Changes to an antibody Fv against Klebsiella pneumoniae FeaR

Target, the transcriptional activator FeaR: MRPVLHQRDPAPSRREKQFQKIIALIDASIQSEHLRPEWLASETGMSVRSLYRLFADQGLVVAQYIKNRRLDLCAQALQNVHDDEKLAGIGYRWGFSDHSHFSTAFKQRFGVTPGEYRKRCR

Starting heavy (HC) and light (LC) variable domains, each numbered sequentially: VH: QVQLVQSGAEVKKPGASVKVSCKASGYTFTDDIFEWVRQAPRQGLEWMGEIYTYDAYTRLNQKFKDRVTMTRDTSTSTVYMELSSLRSEDTAVYYCARYLVRPNEFYWGQGTLVTVSS VL: DIVMTQTPLSLSVTPGQPASISCRSSQSLENSDGNSALYWYLHKPGQPPQLLIYEVSNRASGVPDRFSGSGSGTDFTLKISRVEAEDVGVYYCMQDSRSPATFGGGTKVEIK

The predicted pose of the binder on its target:
Amino acid sequence: MRPVLHQRDPAPSRREKQFQKIIALIDASIQSEHLRPEWLASETGMSVRSLYRLFADQGLVVAQYIKNRRLDLCAQALQNVHDDEKLAGIGYRWGFSDHSHFSTAFKQRFGVTPGEYRKRCR
Amino acid sequence: QVQLVQSGAEVKKPGASVKVSCKASGYTFTDDIFEWVRQAPRQGLEWMGEIYTYDAYTRLNQKFKDRVTMTRDTSTSTVYMELSSLRSEDTAVYYCARYLVRPNEFYWGQGTLVTVSS
Amino acid sequence: DIVMTQTPLSLSVTPGQPASISCRSSQSLENSDGNSALYWYLHKPGQPPQLLIYEVSNRASGVPDRFSGSGSGTDFTLKISRVEAEDVGVYYCMQDSRSPATFGGGTKVEIK
Repeated sequence: MRPVLHQRDPAPSRREKQFQKIIALIDASIQSEHLRPEWLASETGMSVRSLYRLFADQGLVVAQYIKNRRLDLCAQALQNVHDDEKLAGIGYRWGFSDHSHFSTAFKQRFGVTPGEYRKRCR
Repeated sequence: QVQLVQSGAEVKKPGASVKVSCKASGYTFTDDIFEWVRQAPRQGLEWMGEIYTYDAYTRLNQKFKDRVTMTRDTSTSTVYMELSSLRSEDTAVYYCARYLVRPNEFYWGQGTLVTVSS
Repeated sequence: DIVMTQTPLSLSVTPGQPASISCRSSQSLENSDGNSALYWYLHKPGQPPQLLIYEVSNRASGVPDRFSGSGSGTDFTLKISRVEAEDVGVYYCMQDSRSPATFGGGTKVEIK
């Protein structure tokens, strides 16, 4: 659990500032299939082990965090009733490199396939 | 308790390959980083690389370039390191080590002696 | 690659006396989050290596408080406030702030 900030709290620590910069970089790069932990560590001046440690202090796994962000964006796209994009296209738009991986990961996160999810939203 | 059990000692000729296994027991599959470190006779420790069991991502020491491959099998909780095109300089004890999310717990396998001789 | 230089190469210590091991890196180990990925390992005869200190100064689980780590930038130190017979072995520093991870050459600690 993160500490609760109150009045007179100091500015975010260097470590917390760096975490937030990494989150922002993930969001800015989320559609790139090149967004991987190794790339992210290199772009932010740390080793992969240090990057995983930073996320672990937040209760997160960096690779899983990236995947879940992509899946959530895919789910938002599937909720859009005006979007006729093919299921594979939605996965590719949000950084998945193949449809089978996308469908399996999506079902693990949401309990249903992307196609089933879209049906329920319409 | 977590235990890492490595495959047994091997004797190889130059040019061959060796595949060392590292099986985790007493633990359910989690988000771990497994590292491989070796020690040649009368030498210090040398980092070879690592594999993250969640997504099979690897980070390899470029010294070994295309000669090293690391894989994992989640169904058996086993990681593997394969070193090809063996040279006499590759004679060493090869260790796997498990890096858990909790930073104060690290586990090492017992080591696997690989001897490369003609 | 970052070169890690340990001094001394060996120590002979009277039981109960302090010991200090130095580790110097060829480049700063400070990461963008302000931390340094600097680790200390003990390799006892007949056993696999064991982690003593992670990220400069944090003791691993089960490590006695007579072990302490300190340092920043390029200079790091492991101290043992009172050396005991069980502390015999080769001590290694290791960095993973820059790829590839690299170890120091080791410091052998013996009891007089």

All structures were predicted, and each outcome came from comparing computed interfaces rather than from measurement.

The first variant combined HC Tyr52→Phe, HC Arg102→Gly and LC Asn31→Tyr. HC Tyr52 had rested on target Tyr52, HC Arg102 had no steady partner, and LC Asn31 had touched target Met46 and hydrogen-bonded to Ser50. It ranked lower than the start, which remained the working design. No reliable pose emerged to explain why.

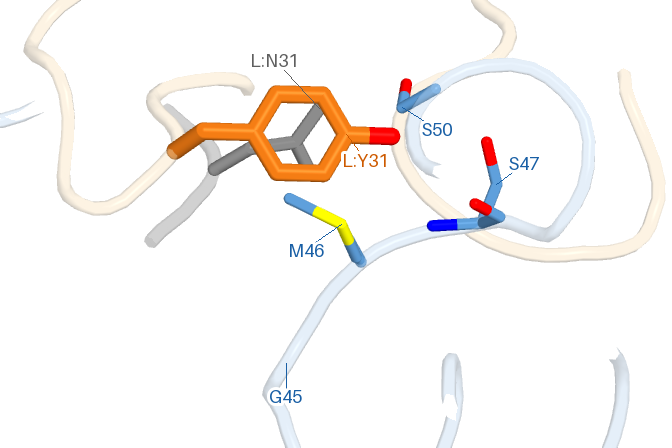
LC Asn31→Tyr laid onto the earlier pose, with the old side chain gray, the new one orange and target Gly45, Met46, Ser47 and Ser50 blue. Throughout, dashed lines are the polar contacts of just the one model drawn; a bond that most other predictions lack is treated as absent in the text.

Next came HC Ile33→Leu, LC Asn31→Gln and LC Ala101→Tyr. HC Ile33 had packed against target Tyr52 and LC Asn31 against Met46, while LC Ala101 had no lasting contact. This was a predicted gain and became the working design. LC Gln31 kept the asparagine's contacts and added hydrogen bonds to target Ser47, plausibly through its longer reach. The other new side chains only grazed target Val48.

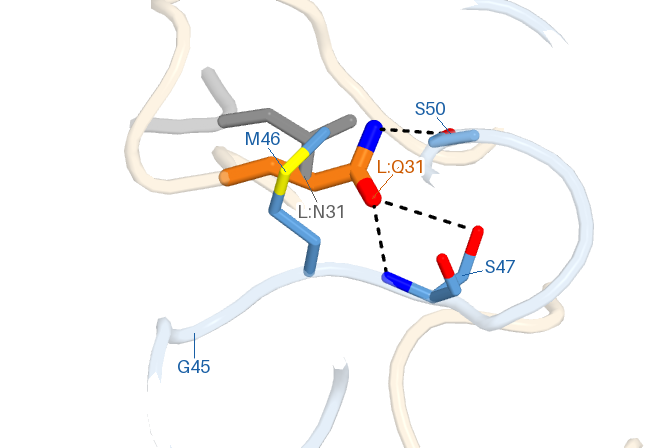
LC Asn31→Gln beside target Met46, Ser47 and Ser50.

HC Ala56→Gly, LC Gln31→Thr and LC Tyr101→Ala altered, respectively, a residue without steady contacts, the partner of target Met46, Ser47 and Ser50, and a ring brushing target Val48. The variant came out behind in the prediction, its pose too uncertain to interpret.

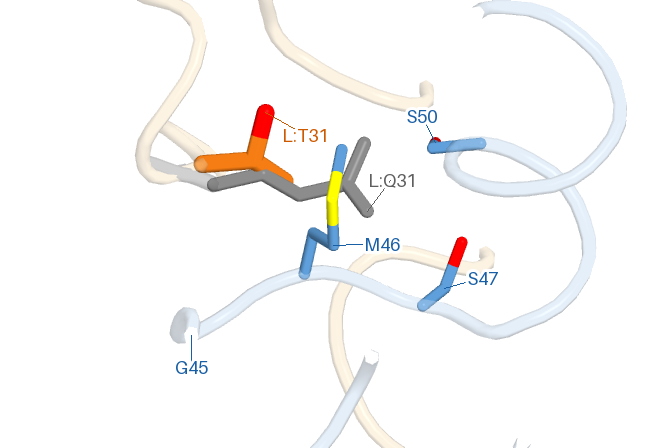
LC Gln31→Thr near target Met46, Ser47 and Ser50.

LC Val56→Ala was paired with LC Tyr101→Pro. The valine had no regular partner, and the tyrosine had skimmed target Val48. The pair ranked higher and was carried forward. LC Ala56 made no steady contact and LC Pro101 scarcely reached target Arg49, so the benefit may have been indirect: HC Leu33 now met target Tyr52, and the HC Asn104 backbone hydrogen-bonded to target Arg53.

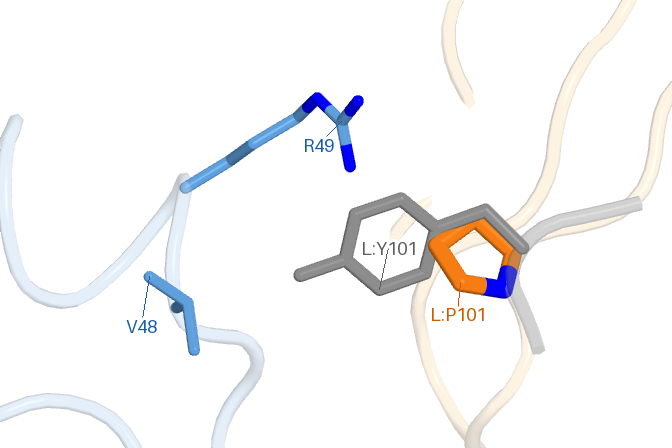
LC Tyr101→Pro with target Val48 and Arg49.

The following variant carried HC Leu33→Ile, HC Tyr54→Gly and LC Gln31→Thr, at residues that had packed against target Tyr52, Ala63 and Met46, respectively. The predicted loss was large. HC Ile33 still met target Tyr52, but HC Gly54 and LC Thr31 made only glancing contacts. Losing both the ring and the glutamine's reach probably left the interface underfilled.

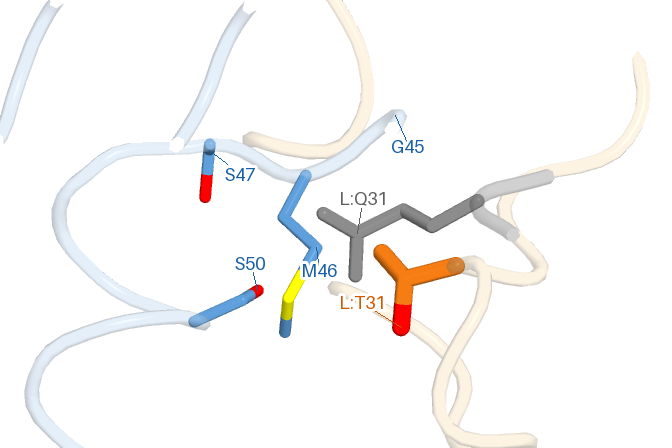
LC Gln31→Thr alongside target Gly45, Met46, Ser47 and Ser50.

HC Asp31→Tyr, HC Tyr99→Leu and LC Glu55→Leu followed. The aspartate had formed a salt bridge with target Lys67, the tyrosine had lain against target Tyr52 and Ala56, and the glutamate had engaged target Arg15 and Ser50. Together the changes were expected to hurt badly. HC Tyr31 found no partner, HC Leu99 moved to target Arg49, and LC Leu55 hardly touched target Arg53. Removing acids from this basic surface was a likely cost.

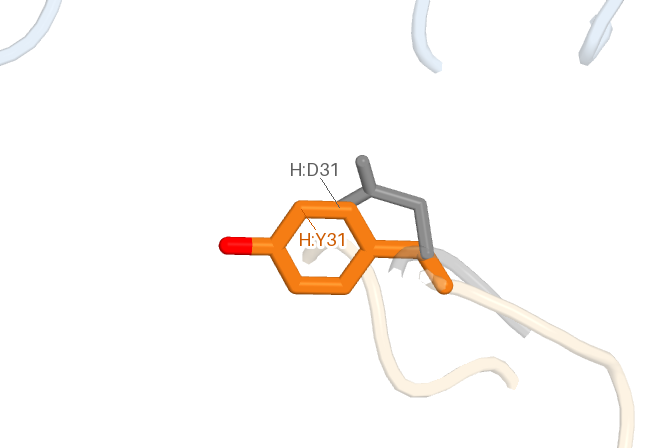
HC Asp31→Tyr, with the old binder laid onto the new pose and no target residue close enough to draw.

Another variant joined HC Val101→Phe, LC Gln31→Ser and LC Ser32→Tyr. The valine had touched target Val61, the glutamine had bonded to target Ser47 and Ser50, and the serine to target Gln18 and the Thr44 and Gly45 backbone. It ranked far lower. HC Phe101 reached target Ala56 and LC Tyr32 leaned on target Thr44, but those hydrogen bonds vanished. A small polar residue at LC 32 seemed better able to approach the target backbone.

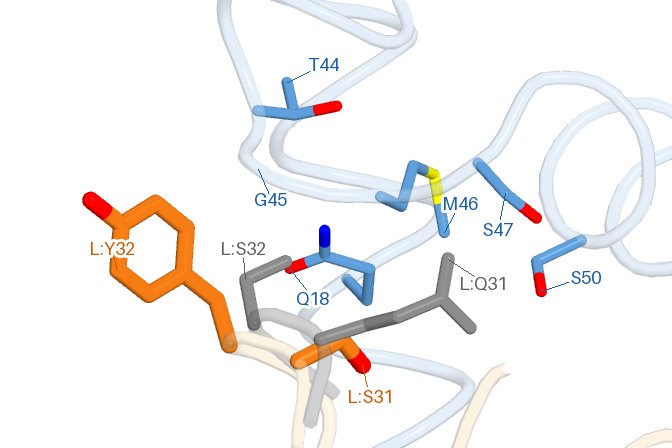
LC Ser32→Tyr and Gln31→Ser with target Gln18, Thr44 through Ser47, and Ser50.

LC Tyr54→Asp and LC Glu55→Trp replaced a framework ring lying on target Arg53 and the acid paired with target Arg15. A large predicted loss resulted. Although LC Asp54 formed a salt bridge with target Arg53, the pose shifted, separating HC Leu33 and HC Tyr99 from target Tyr52 and breaking the bridge to target Lys67. The new charge pair apparently could not compensate.

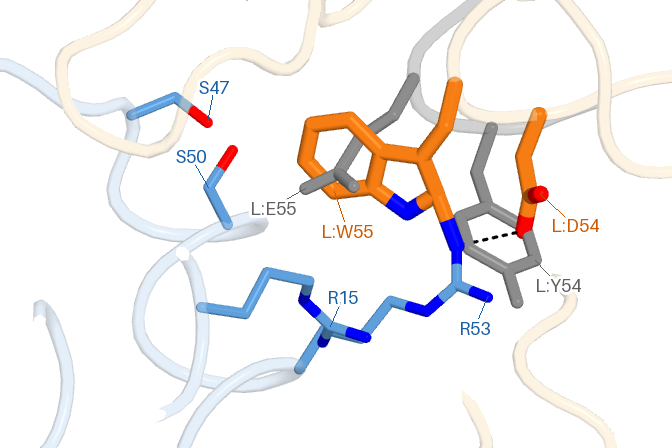
LC Glu55→Trp and Tyr54→Asp among target Arg15, Ser47, Ser50 and Arg53.

HC Asn104→Glu was then tried with LC Gln31→Ser. The asparagine had held target Arg53 through packing and a backbone hydrogen bond, and the glutamine had contacted target Met46, Ser47 and Ser50. The prediction put this variant behind. Both replacements made only faint contact, suggesting that an acid near an arginine was no substitute for close fit.

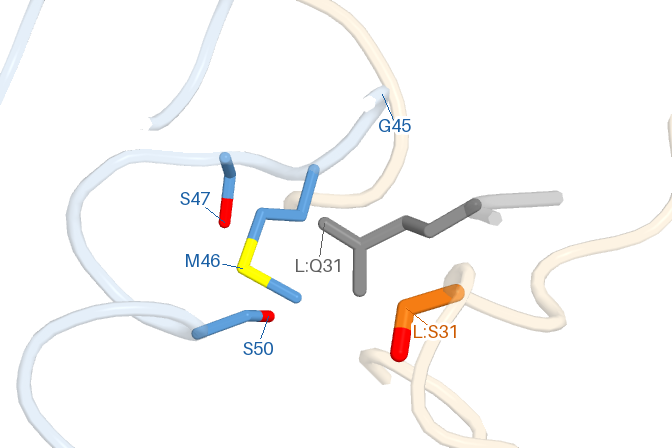
LC Gln31→Ser beside target Met46, Ser47 and Ser50.

HC Tyr54→Trp and LC Met94→Leu changed residues resting on target Ala63 and Arg49, respectively. The variant ranked lower. The tryptophan packed against target Lys67, while the leucine barely reached Arg49, perhaps because it is shorter and branched. Either change could have been responsible.

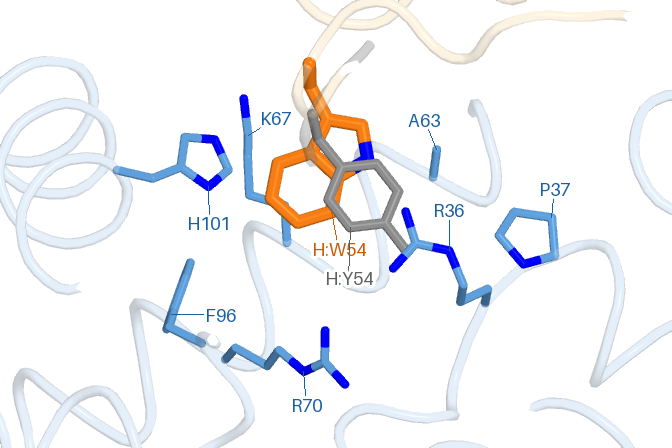
HC Tyr54→Trp with target residues including Arg36, Ala63 and Lys67.

Then came HC Asp31→Asn, HC Tyr57→Ala and LC Glu30→Leu. The aspartate had contacted target Ala63, Gln64 and Lys67, the tyrosine had lain on target Arg36, and the glutamate had grazed target Arg14. This set came out far behind in the prediction. HC Asn31 kept only target Gln64, HC Ala57 made marginal contact, and LC Leu30 had no steady partner. The lost salt bridge and ring packing may both have mattered.

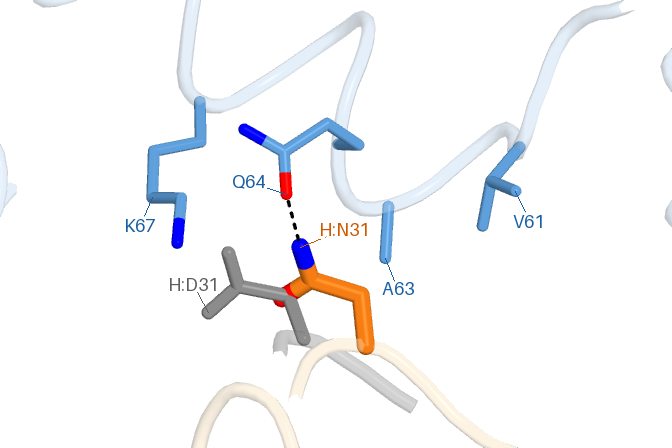
HC Asp31→Asn near target Val61, Ala63, Gln64 and Lys67.

HC Tyr57→Arg, LC Tyr39→Phe and LC Tyr54→Phe replaced rings lying on target Arg36, Arg49 and Arg53, respectively. The variant ranked much lower. All that packing survived, but HC Arg57 placed a positive charge beside target Arg36, and LC Phe39 lost the tyrosine's hydrogen bond to target Ser50. Repulsion and the missing hydroxyl were plausible causes.

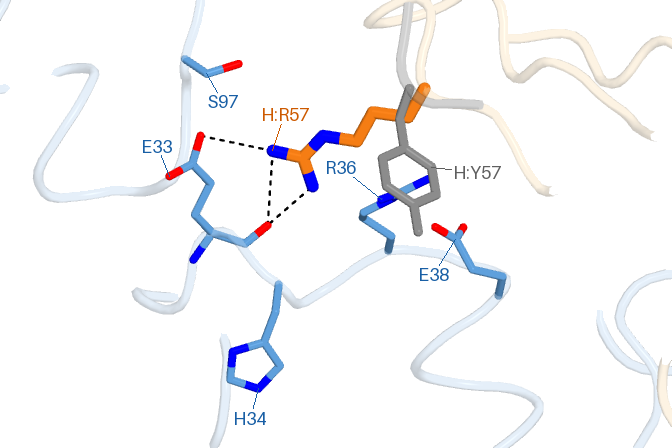
HC Tyr57→Arg with target residues including Arg36 and Glu38.

HC Leu100→Ile, HC Pro103→Ala and LC Pro101→Tyr involved residues with little contact, only LC Pro101 having brushed target Arg49. The changes were expected to help and entered the working design. The new side chains touched the target lightly at most, but the pose moved. HC Leu33 gained target Arg49, HC Tyr52 gained target Tyr52, and HC Asp31 traded its salt bridge for packing on target Val61. Removing prolines may have let the loops settle differently.

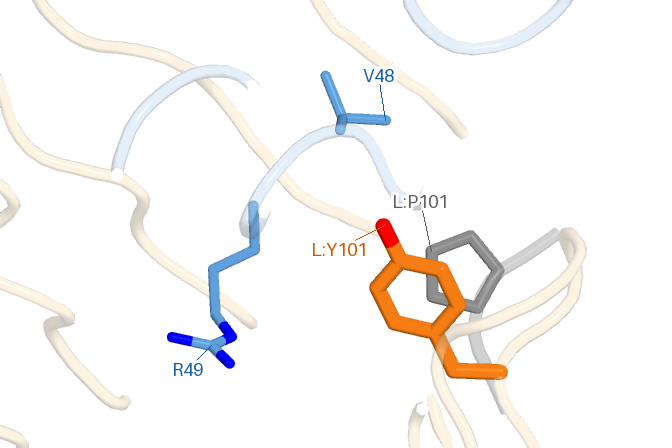
LC Pro101→Tyr beside target Val48 and Arg49.

HC Val101→Ile was combined with LC Gln31→Met. The valine had packed on target Tyr52, its backbone bonding to Arg53, and the glutamine had still engaged target Met46, Ser47 and Ser50. The pair came out ahead in the prediction and was kept. Both positions retained their packing but lost their hydrogen bonds, while LC Ser32 gained one to target Gly45 and LC Asp33 settled against target Met46. A long, unbranched shape at LC 31 may therefore have mattered more than polarity.

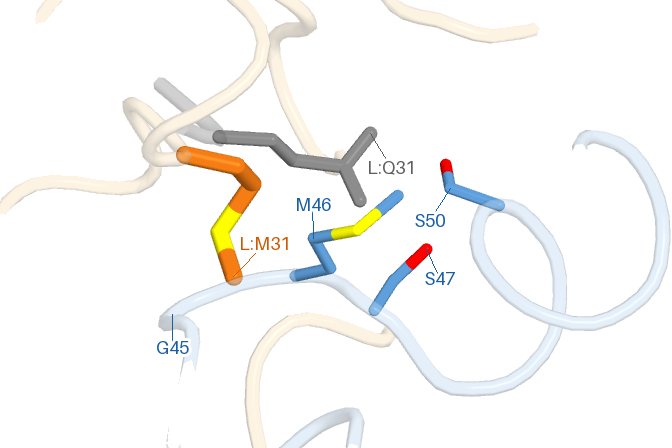
LC Gln31→Met with target Gly45, Met46, Ser47 and Ser50.

HC Leu33→Ile, HC Tyr52→Lys and HC Ile101→Trp each altered a residue touching target Tyr52. The result was a large predicted loss. HC Trp101 spread onto target Ala56 and Val61, and HC Lys52 paired with target Glu38 but sat near Arg36. HC Ile33 missed target Arg49, and HC Tyr54 lost its packing on target Val61, Ala63 and Gln64. Repulsion and disturbed packing probably outweighed the additions.

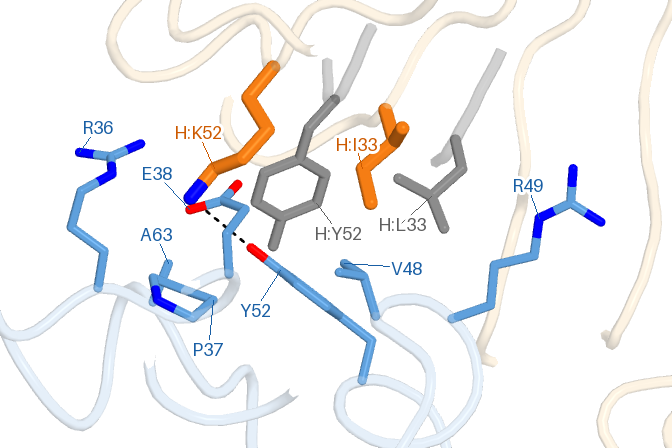
HC Tyr52→Lys and Leu33→Ile among target Arg36, Glu38, Arg49 and Tyr52.

The best design carried HC Ile33→Leu, Leu100→Ile, Val101→Ile and Pro103→Ala, with LC Asn31→Met, Val56→Ala and Ala101→Tyr. It ranked far higher than the start, and its interface was confidently predicted.

Final sequence: VH: QVQLVQSGAEVKKPGASVKVSCKASGYTFTDDLFEWVRQAPRQGLEWMGEIYTYDAYTRLNQKFKDRVTMTRDTSTSTVYMELSSLRSEDTAVYYCARYIIRANEFYWGQGTLVTVSS VL: DIVMTQTPLSLSVTPGQPASISCRSSQSLEMSDGNSALYWYLHKPGQPPQLLIYEASNRASGVPDRFSGSGSGTDFTLKISRVEAEDVGVYYCMQDSRSPYTFGGGTKVEIK

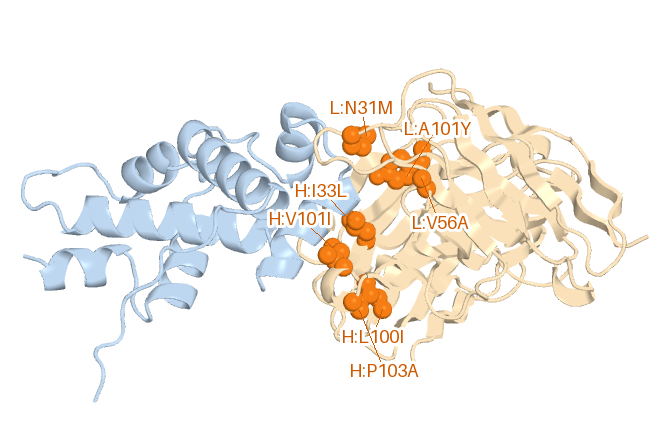
The final complex, with the target pale blue, the binder pale orange and side chains differing from the start as orange spheres.

Because changes always came in groups, preferences at single positions remained inferences. The predictions favored surrounding target Arg49 with acids at HC 35 and LC 96, leucine at HC 33, and aromatic rings at HC 99, HC 106 and LC 39. Target Tyr52 suited hydrophobic packing from HC Leu33, Tyr52 and Ile101. HC Tyr54 covered target Val61, Ala63 and Gln64, while HC Asp55 and Tyr57 met target Arg36. Along target Thr44 to Met46, the predictions favored a long, unbranched residue at LC 31 beside a small hydrogen-bonding one at LC 32. They disfavored variants that shortened LC 31, replaced the acids at HC 31 or LC 55, stripped the rings from HC 54 or HC 57, or put positive charge near target Arg36.